Designing a minibinder against an MbcA/ParS/Xre antitoxin

The target was an MbcA/ParS/Xre antitoxin family protein from Rhodobacterales, possibly one domain of it.

Target sequence: MPNTSDCDWAPLSRSAPNRTRLSAPALRAFQNIADHWGLDQKQRIAVLGSPARSTYHTWMRKARAEQAVTLSQDTLLRLSAVLGIYKNLSILFCDRAETLRWLNSAHCCTAFRGASPMYFITYGTQDGLMTVRRYLDGWRQGHVGQGVAEGSFIPVTEEDLVFVSKGETNPLSI

Starting binder sequence: MSDKGYSLEEDIKELKSKAKVSLKELKKAHKRISKFLRENKASDEDLMEFNASYYLLLQKAKQ

Predicted structure:
């Protein structure tokens, strides 16, 4: 049984009060990450699990207004994966241009099989998101290009969530 | 023979050495060597490995 840390979203996302606490900040962080990655609206909706467009706009409006929203566990786990990918990229690359080049380039390694990481991120499945997250977590743990087993991911902290939701700079630059 | 203008192993060794001196020296070495690696057209994989190593040292220094 994997040991969950204090900041692991998987156990937290099982309870509605925790989902309510995390949801609006996670959506604001997602808006900033999606802007940073240059995602269009169709891509953003796919990343979040293809909610109806009206639902998506309601979520974003409430999050920006700091109003309460409670996302499903699936949507929060998707957002956790996005934040984890963003955090890893901020550690592994020093600027946006390098990050975007890597995200949008085809990679022939086993994980991506000639597709780009962005293809997996925007495909619309949680498995696609986790493919990229596992790959990047491997690099941070010294498992050069191998990825990590599910359940051994480095958790995204609430501090990371606050930092990204405010649109602040890359942690490596601090 | 292939002649990279850099040695990733030696650059990571230098980061480890500077981490033993101070956080300030570690950050300074990271900035200098990062610029050097980019100027020498280091691959994405080499840059990722260098930055992953730096991050681990940075986290250890904060303990």
């Amino acid at each position: 049984m994997p040991n969950t840390s204090d900041c692991d979203w998987a156990p937290l996302s099982r309870s509605a009060p925790n989902r309510t606490r995390l949801s609006a900040p996670a959506l604001r962080a997602f808006q900033n990450i999606a802007d940073h990655w240059g995602l269009d609206q169709k891509q953003r909706i796919a990343v979040l699990g293809s909610p109806a467009r009206s639902t998506y706009h309601t979520w974003m409006r409430k999050a920006r207004a700091e109003q309460a929203v409670t996302l499903s566990q699936d949507t929060l786990l998707r957002l956790s994966a996005v934040l984890g990918i963003y955090k890893n990229l901020s550690i592994l690359f020093c600027d946006r241009a390098e990050t975007l080049r890597w995200l949008n380039s085809a990679h022939c390694c086993t994980a991506f099989r000639g597709a780009s990481p962005m293809y997996f991120i925007t495909y619309g499945t949680q498995d696609g998101l986790m493919t990229v997250r596992r790959y990047l977590d491997g690099w941070r743990q010294g498992h050069v290009g191998q990825g990590v087993a599910e359940g051994s991911f480095i958790p995204v902290t609430e501090e990371d969530l606050v930092f990204v939701s405010k649109g602040e700079t890359n942690p490596l630059s601090i | 023979m292939s002649d990279k203008g850099y040695s990733l192993e030696e650059d990571i060794k230098e980061l480890k050495s500077k981490a033993k001196v101070s956080l300030k020296e570690l950050k300074k070495a990271h900035k200098r060597i990062s610029k050097f690696l980019r100027e020498n057209k280091a691959s994405d994989e080499d840059l990722m490995e260098f930055n992953a190593s730096y991050y681990l040292l940075l986290q250890k220094a904060k303990q």

All structures and outcomes here are model predictions, untested by experiment.

Trial 1. For S34->D and E45->S together, the predicted binding verdict was strongly unfavorable. In the starting design, S34 in the binder's second helix only grazed the target's C94, while E45 in the third helix lay against the target's W139. The variant could not be placed on the target with confidence. Serine may have been too short to cover the tryptophan ring, or the new aspartate may have brought an unwelcome charge to the interface, but the two effects could not be separated. The starting design was kept.

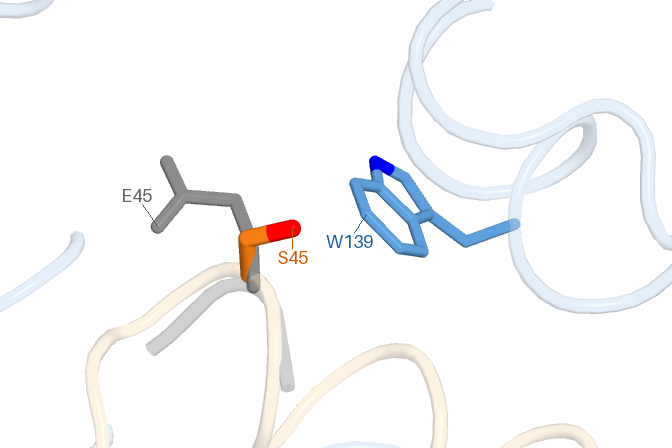
E45->S near the target's W139, with the variant laid onto the earlier design's pose, the old side chain in gray, the new one in orange and the target residue in blue. Each close-up shows one of several predicted models, with close polar atoms joined by dashes; a bond that most other predictions lack is treated as absent in the text.

Trial 2. With R38->V, the binder was predicted to hold the target less firmly. R38, in the binder's second helix, had formed a salt bridge with the target's E98, and the variant had no reliable placement. Valine is short and uncharged, so it cannot pair with a carboxylate, and its branched shape is less suited to a helix. Either property could have contributed, and the substitution was dropped.

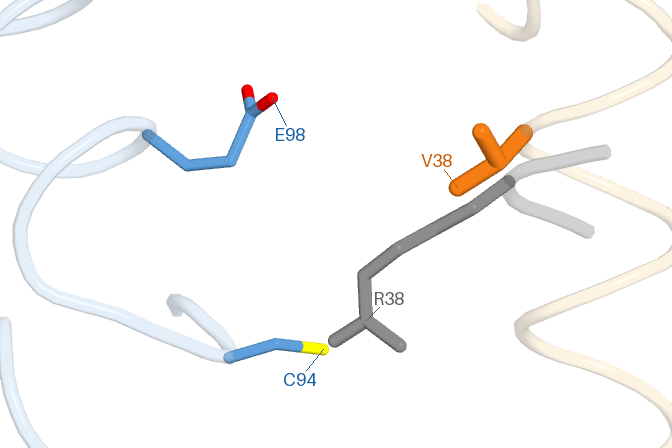
R38->V, shown with the target's C94 and E98.

Trial 3. The predicted outcome of R38->K and Y55->R for engagement of the target was a large loss. The binder's R38 had paired with the target's E98, and its Y55, in the third helix, had rested against the target's I91 and L172. Afterward, the position of the binder was uncertain. Lysine preserved the positive charge at 38, whereas arginine at 55 put a charge where an aromatic ring had met hydrophobic side chains. That made Y55->R the likelier cause, though it was not tested alone. Neither substitution was kept.

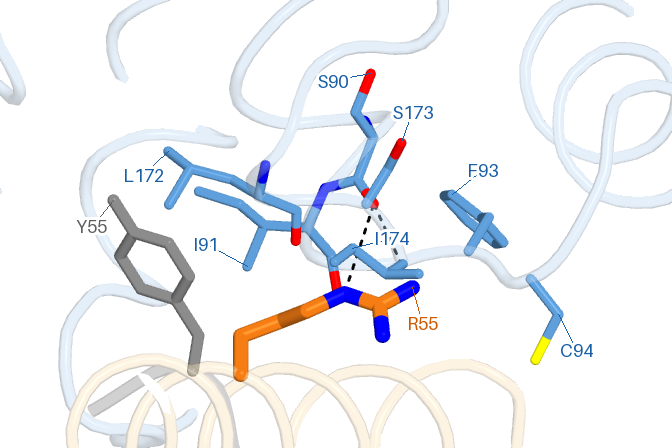
Y55->R, shown with target residues including I91, F93, C94 and L172.

Trial 4. Looking at D44->F, the predicted binding verdict was favorable. D44, in the binder's third helix, had made a salt bridge with the target's R101. Phenylalanine instead nestled against the target's F93, R101, W102, S105 and H107. This patch is rich in rings, and arginine also offers a flat face and a hydrocarbon stem, so an aromatic side chain probably suited it better than a small acid did.

The gain came despite losses elsewhere: the binder's K27 gave up its hydrogen bond to the backbone of the target's I174, R38 parted from the target's E98, and Y54 left the target's L172. The variant became the best design so far.

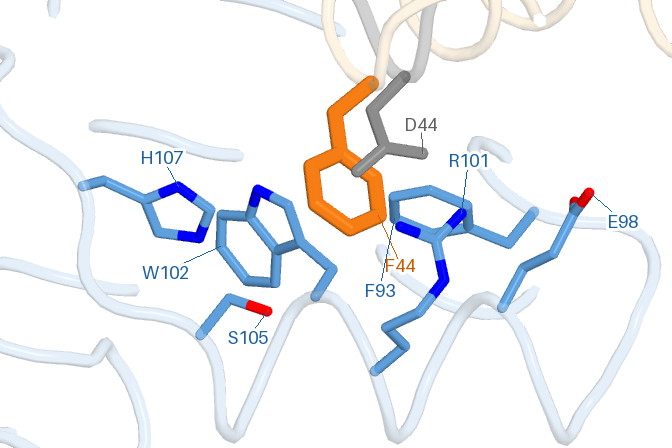
D44->F among the target's F93, E98, R101, W102, S105 and H107.

Trial 5. With F44->A and L56->F, the binder was predicted to hold the target much less firmly. The binder's F44 had occupied the patch around the target's F93 and W102, while L56, further along the same helix, had only brushed the target's R140. No dependable arrangement of the complex emerged. Alanine's methyl group could hardly replace a buried ring, an explanation consistent with trial 4, although added bulk at 56 may also have hurt. Both substitutions were discarded.

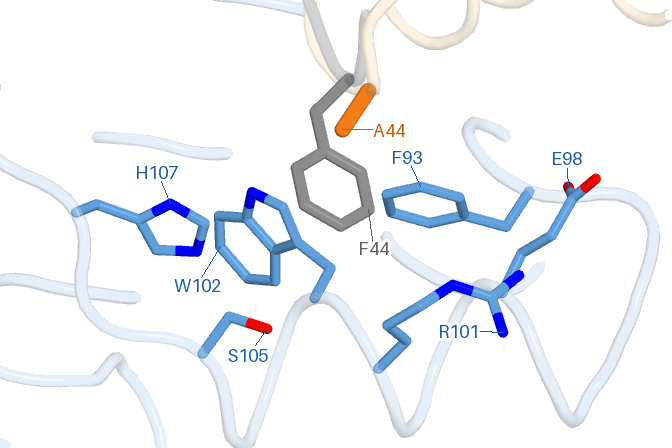
F44->A, shown with the target's F93, E98, R101, W102, S105 and H107.

Trial 6. The predicted outcome of K4->N for engagement of the target was essentially no change. Position 4 lay in a loop near the binder's N-terminus, and neither lysine nor asparagine made lasting contact with the target. Exchanging polar residues away from the interface would be expected to matter little. K4 was retained.

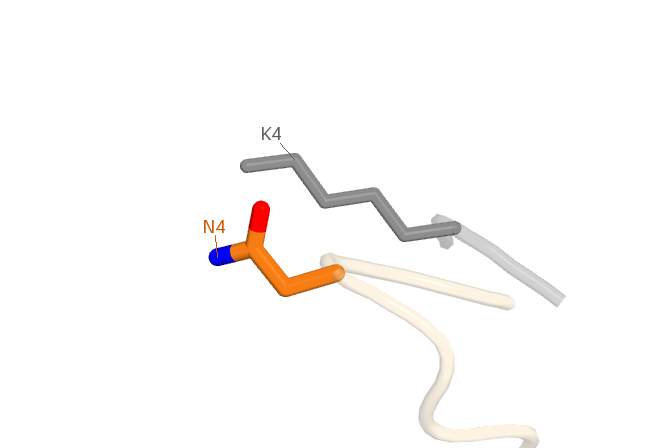
K4->N, with no target residue close enough to be drawn.

Trial 7. For S22->G and R38->K, the predicted binding verdict was favorable. Position 22, in the loop between the binder's first two helices, stayed clear of the target both before and after. The binder's R38 had lacked a regular partner since trial 4, but K38 formed a salt bridge with D95 in a target loop. The new charge pair was a plausible source of the gain, though glycine may also have eased the binder's turn. R38->K had been part of the loss in trial 3, but with a different companion and before F44 was present. Both substitutions were carried into the best design so far.

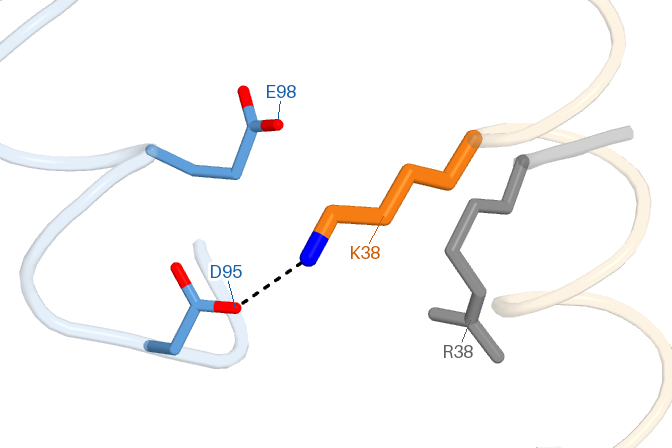
R38->K, shown with the target's D95 and E98.

Trial 8. With Q59->M, the binder was predicted to hold the target less firmly. Neither side chain at this position, late in the binder's third helix, engaged the target consistently. However, the salt bridge between the binder's K38 and the target's D95 disappeared. Its loss may have accounted for the decline, but the contacts did not reveal how position 59 affected it. Q59 stayed.

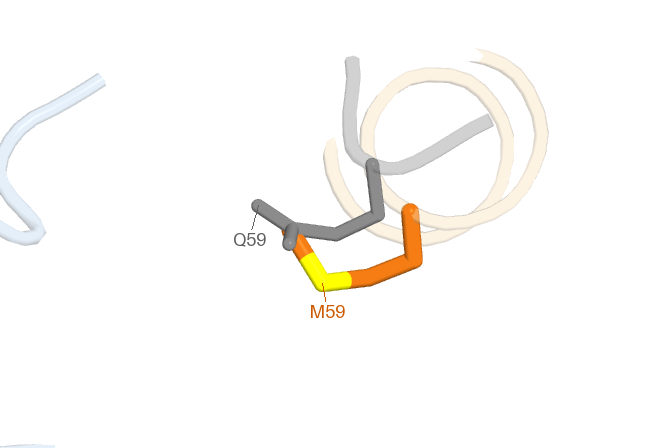
Q59->M, with no target residue near enough to be drawn.

Trial 9. The predicted outcome of K38->R for engagement of the target was a loss. The binder's K38 had paired with the target's D95, and the restored arginine found no stable partner. Because G22 remained, this trial isolated the advantage of lysine in this design. Both residues are positive, so the difference probably lay in reach and in the shape of the charged tip. Arginine had reached the target's E98 in the starting design, which suggested that the better choice depended on how the binder sat. K38 was kept.

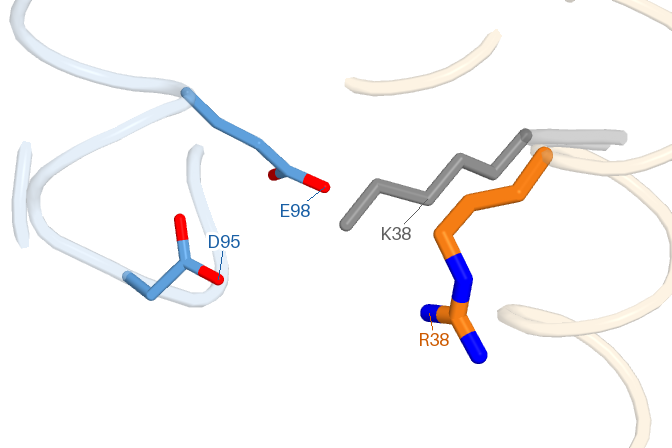
K38->R, shown with the target's D95 and E98.

Trial 10. Looking at Y55->G and L58->I, the predicted binding verdict was strongly unfavorable. In the best design so far, the binder's Y55 leaned on the target's I91 and hydrogen bonded to its R140. Glycine lost that bond and barely reached I91. One turn along the helix, I58 gained a contact with the target's L172 that L58 had lacked, yet the variant still fell far behind. Removing the tyrosine was the likelier cause, since glycine both leaves a gap and tends to loosen a helix, but the pair was not separated. Neither substitution was adopted.

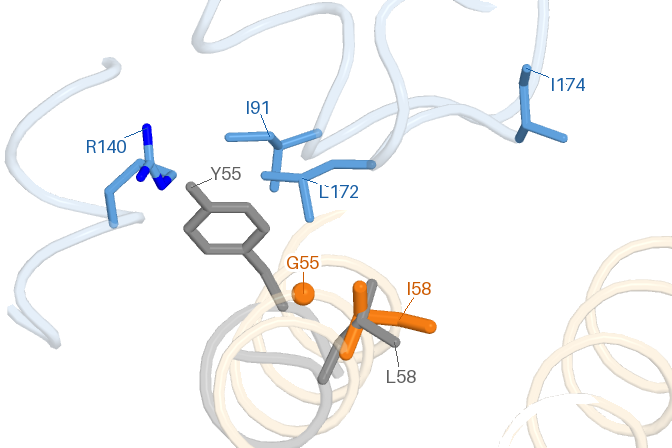
Y55->G and L58->I, shown with the target's I91, R140, L172 and I174.

Trial 11. With L23->I, L47->T and Y54->A, the binder was predicted to hold the target more firmly. Positions 23, in the binder's second helix, and 54, in its third, had no persistent target contact before or after. The binder's L47 had only skimmed the target's L92, E98 and R101, whereas T47 settled against the target's F93. Nearby, F44 lost touch with the target's S105.

Threonine is compact and carries a methyl group that can meet an aromatic ring, so it may have let the helix sit more snugly. The other substitutions could have acted through the binder's own fold, however, and none could be credited individually. All three entered the best design so far.

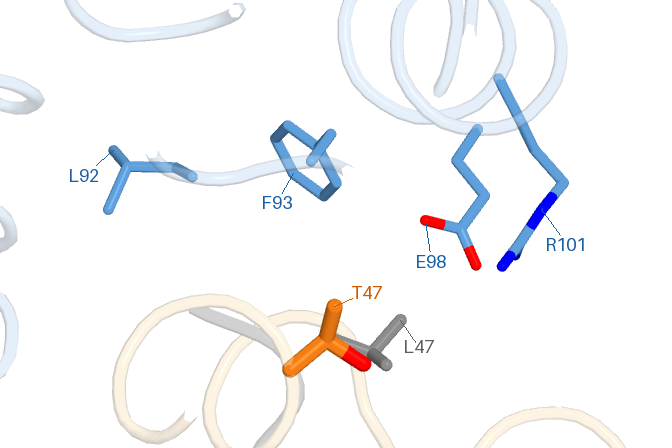
L47->T, shown with the target's L92, F93, E98 and R101.

Trial 12. The predicted outcome of S17->A, K24->P and L56->R for engagement of the target was no appreciable change. Positions 17 and 24, in the binder's first and second helices, remained out of contact. Unlike L56, the binder's R56 hydrogen bonded to the backbone of the target's R140. The binder's H30, F44 and Y55 also gained contacts with the target's I174, S105 and R140, respectively, while L58 lost the contact it had by then acquired with the target's L172. These gains and losses may have offset one another, or may each have been worth little. The substitutions were not kept.

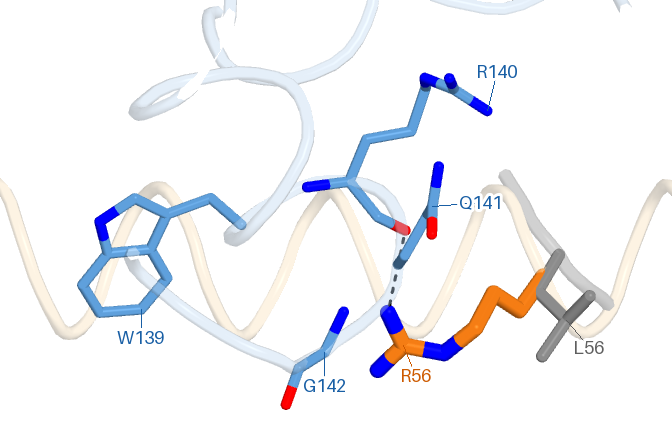
L56->R, shown with the target's W139, R140, Q141 and G142.

Trial 13. For M48->Y and Y55->M, the predicted binding verdict was strongly unfavorable. M48, in the binder's third helix, had fitted among the target's L92, F93 and W139, and Y55 had covered the target's I91. The variant's position on the target could not be established. A flexible methionine can mold itself to a hydrophobic recess that a rigid tyrosine may not fit, while methionine at 55 lacked the broad face of the original ring. Either exchange could have been costly, and both were dropped.

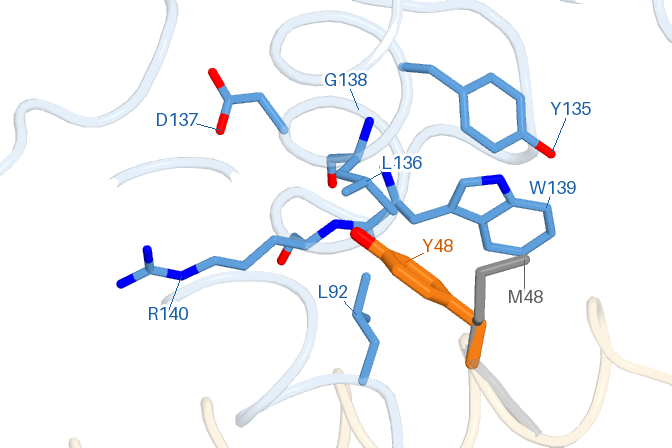
M48->Y near target residues including L92, Y135 and W139, with the variant laid onto the earlier design's pose.

Trial 14. With M48->Y and E49->K, the binder was predicted to hold the target much less firmly. The binder's Y48 kept methionine's contacts with the target's F93 and W139, and it both touched and hydrogen bonded to the target's W102, but it lost the target's L92. The binder's residue 49 made only glancing contact with W139, whatever its charge. Taken with trial 13, this suggested that tyrosine fitted position 48 poorly even with an added hydrogen bond, although M48->Y was never tested alone and the charge reversal may have contributed. M48 and E49 were retained.

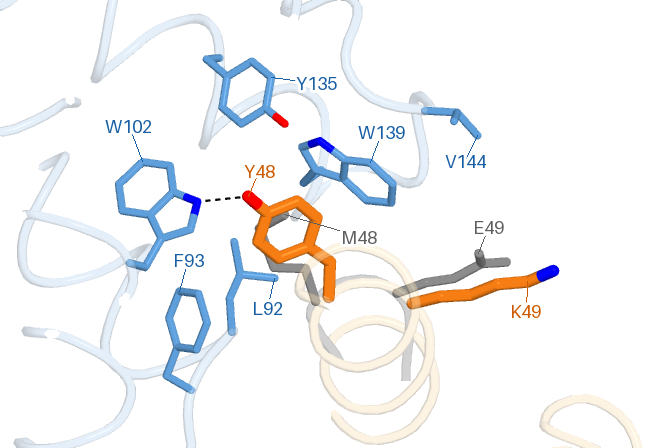
M48->Y and E49->K, shown with the target's L92, F93, W102, Y135, W139 and V144.

Trial 15. The predicted outcome of V21->K for engagement of the target was a large loss. Position 21, in the binder's first helix, made no sustained contact with the target as either valine or lysine, so the contacts did not explain the result. An indirect effect on the binder's fold in this particular sequence was possible. V21 stayed.

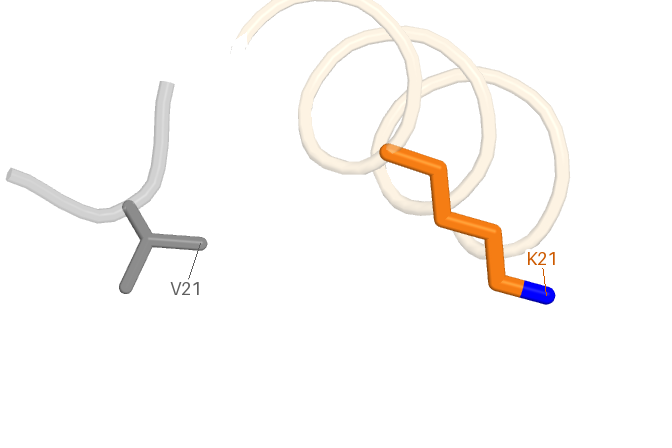
V21->K, with the old binder laid onto the new pose and no target residue close enough to be drawn.

Trial 16. Looking at K4->N, now on the design from trial 11, the predicted binding verdict was neutral. The binder's loop residue again stayed away from the target. Elsewhere, the binder's Y55 picked up a contact with the target's R140, without evident benefit. As in trial 6, position 4 seemed indifferent to the exchange, and K4 remained.

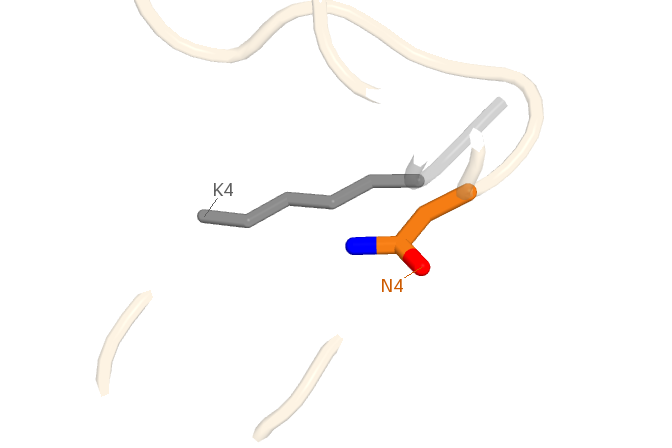
K4->N, with no target residue within range of the drawing.

Trial 17. With A52->G, the binder was predicted to hold the target about as firmly. Alanine and glycine at this position in the binder's third helix both lightly touched the target's L92, W139 and R140. The alanine methyl group apparently added little, in contrast to the large side chains about a turn away at 48 and 55. With no gain from the substitution, A52 was kept.

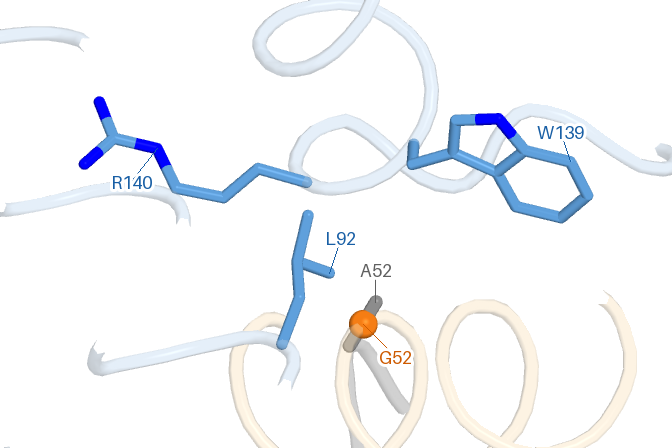
A52->G, shown with the target's L92, W139 and R140.

Trial 18. The predicted outcome of V21->K, K24->P and L56->R for engagement of the target was little or no change. The binder's residues 21 and 24 stayed off the target, and R56 again formed a hydrogen bond to the backbone of the target's R140, which L56 had not contacted consistently. The large penalty seen with V21->K alone did not recur. Its companions may have compensated, though they had brought no net gain in trial 12, so lysine at 21 could not be called harmful in every setting. These substitutions were not adopted.

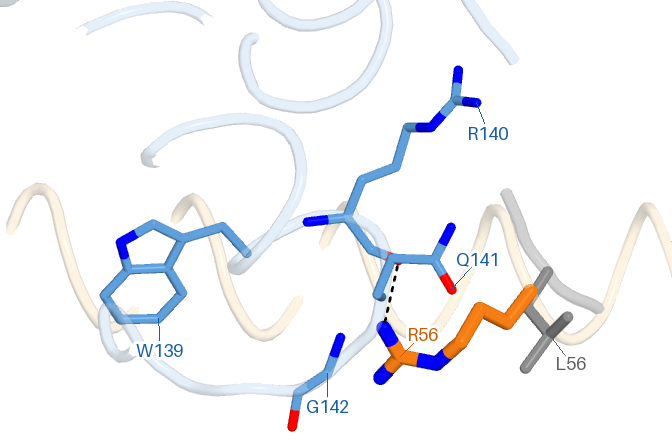
L56->R beside the target's W139, R140, Q141 and G142.

The best design overall was the one from trial 11, carrying S22->G, L23->I, R38->K, D44->F, L47->T and Y54->A. It was predicted to bind far better than the starting design, and its interface was modelled with confidence.

Final binder sequence: MSDKGYSLEEDIKELKSKAKVGIKELKKAHKRISKFLKENKASFEDTMEFNASAYLLLQKAKQ

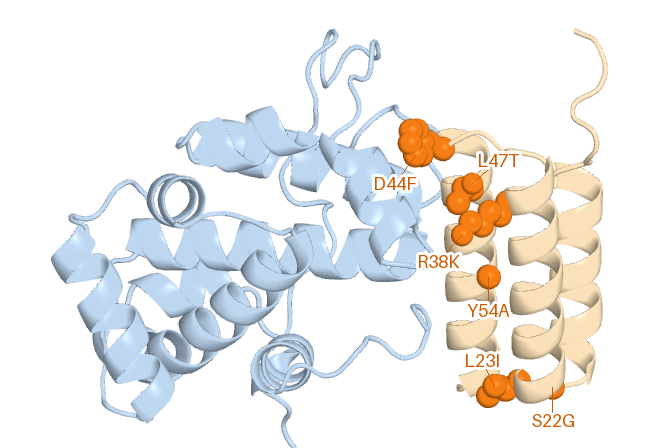
The whole final complex, with the target in pale blue, the binder in pale orange and the side chains that differ from the start as orange spheres.

For this target, the predictions favor a binder whose third helix covers a largely hydrophobic and aromatic surface. The clearest preference is for an aromatic ring at binder position 44, with phenylalanine meeting the target's F93, R101, W102 and H107. The favored design also has a flexible methionine at 48 among the target's L92, F93 and W139, and a tyrosine at 55 against the target's I91. Around these, the binder's compact T47 meets the target's F93, E45 lies along W139, L58 reaches L172, and N51 both rests against L92 and hydrogen bonds to its backbone. From the second helix, lysine at 38 is favored over arginine for pairing with the target's D95.

The predictions argue against shrinking the binder's residue 44 or 45, putting tyrosine at 48, or replacing Y55 with arginine, glycine or methionine, though each of these warnings rests on combined substitutions. Valine at 38, methionine at 59 and lysine at 21 were each unfavorable when introduced alone, so even positions away from the target call for care. Extra hydrogen bonds from 48 or 56 came with no net gain, and the predictions favor preserving the close hydrophobic fit over adding polar contacts at its expense.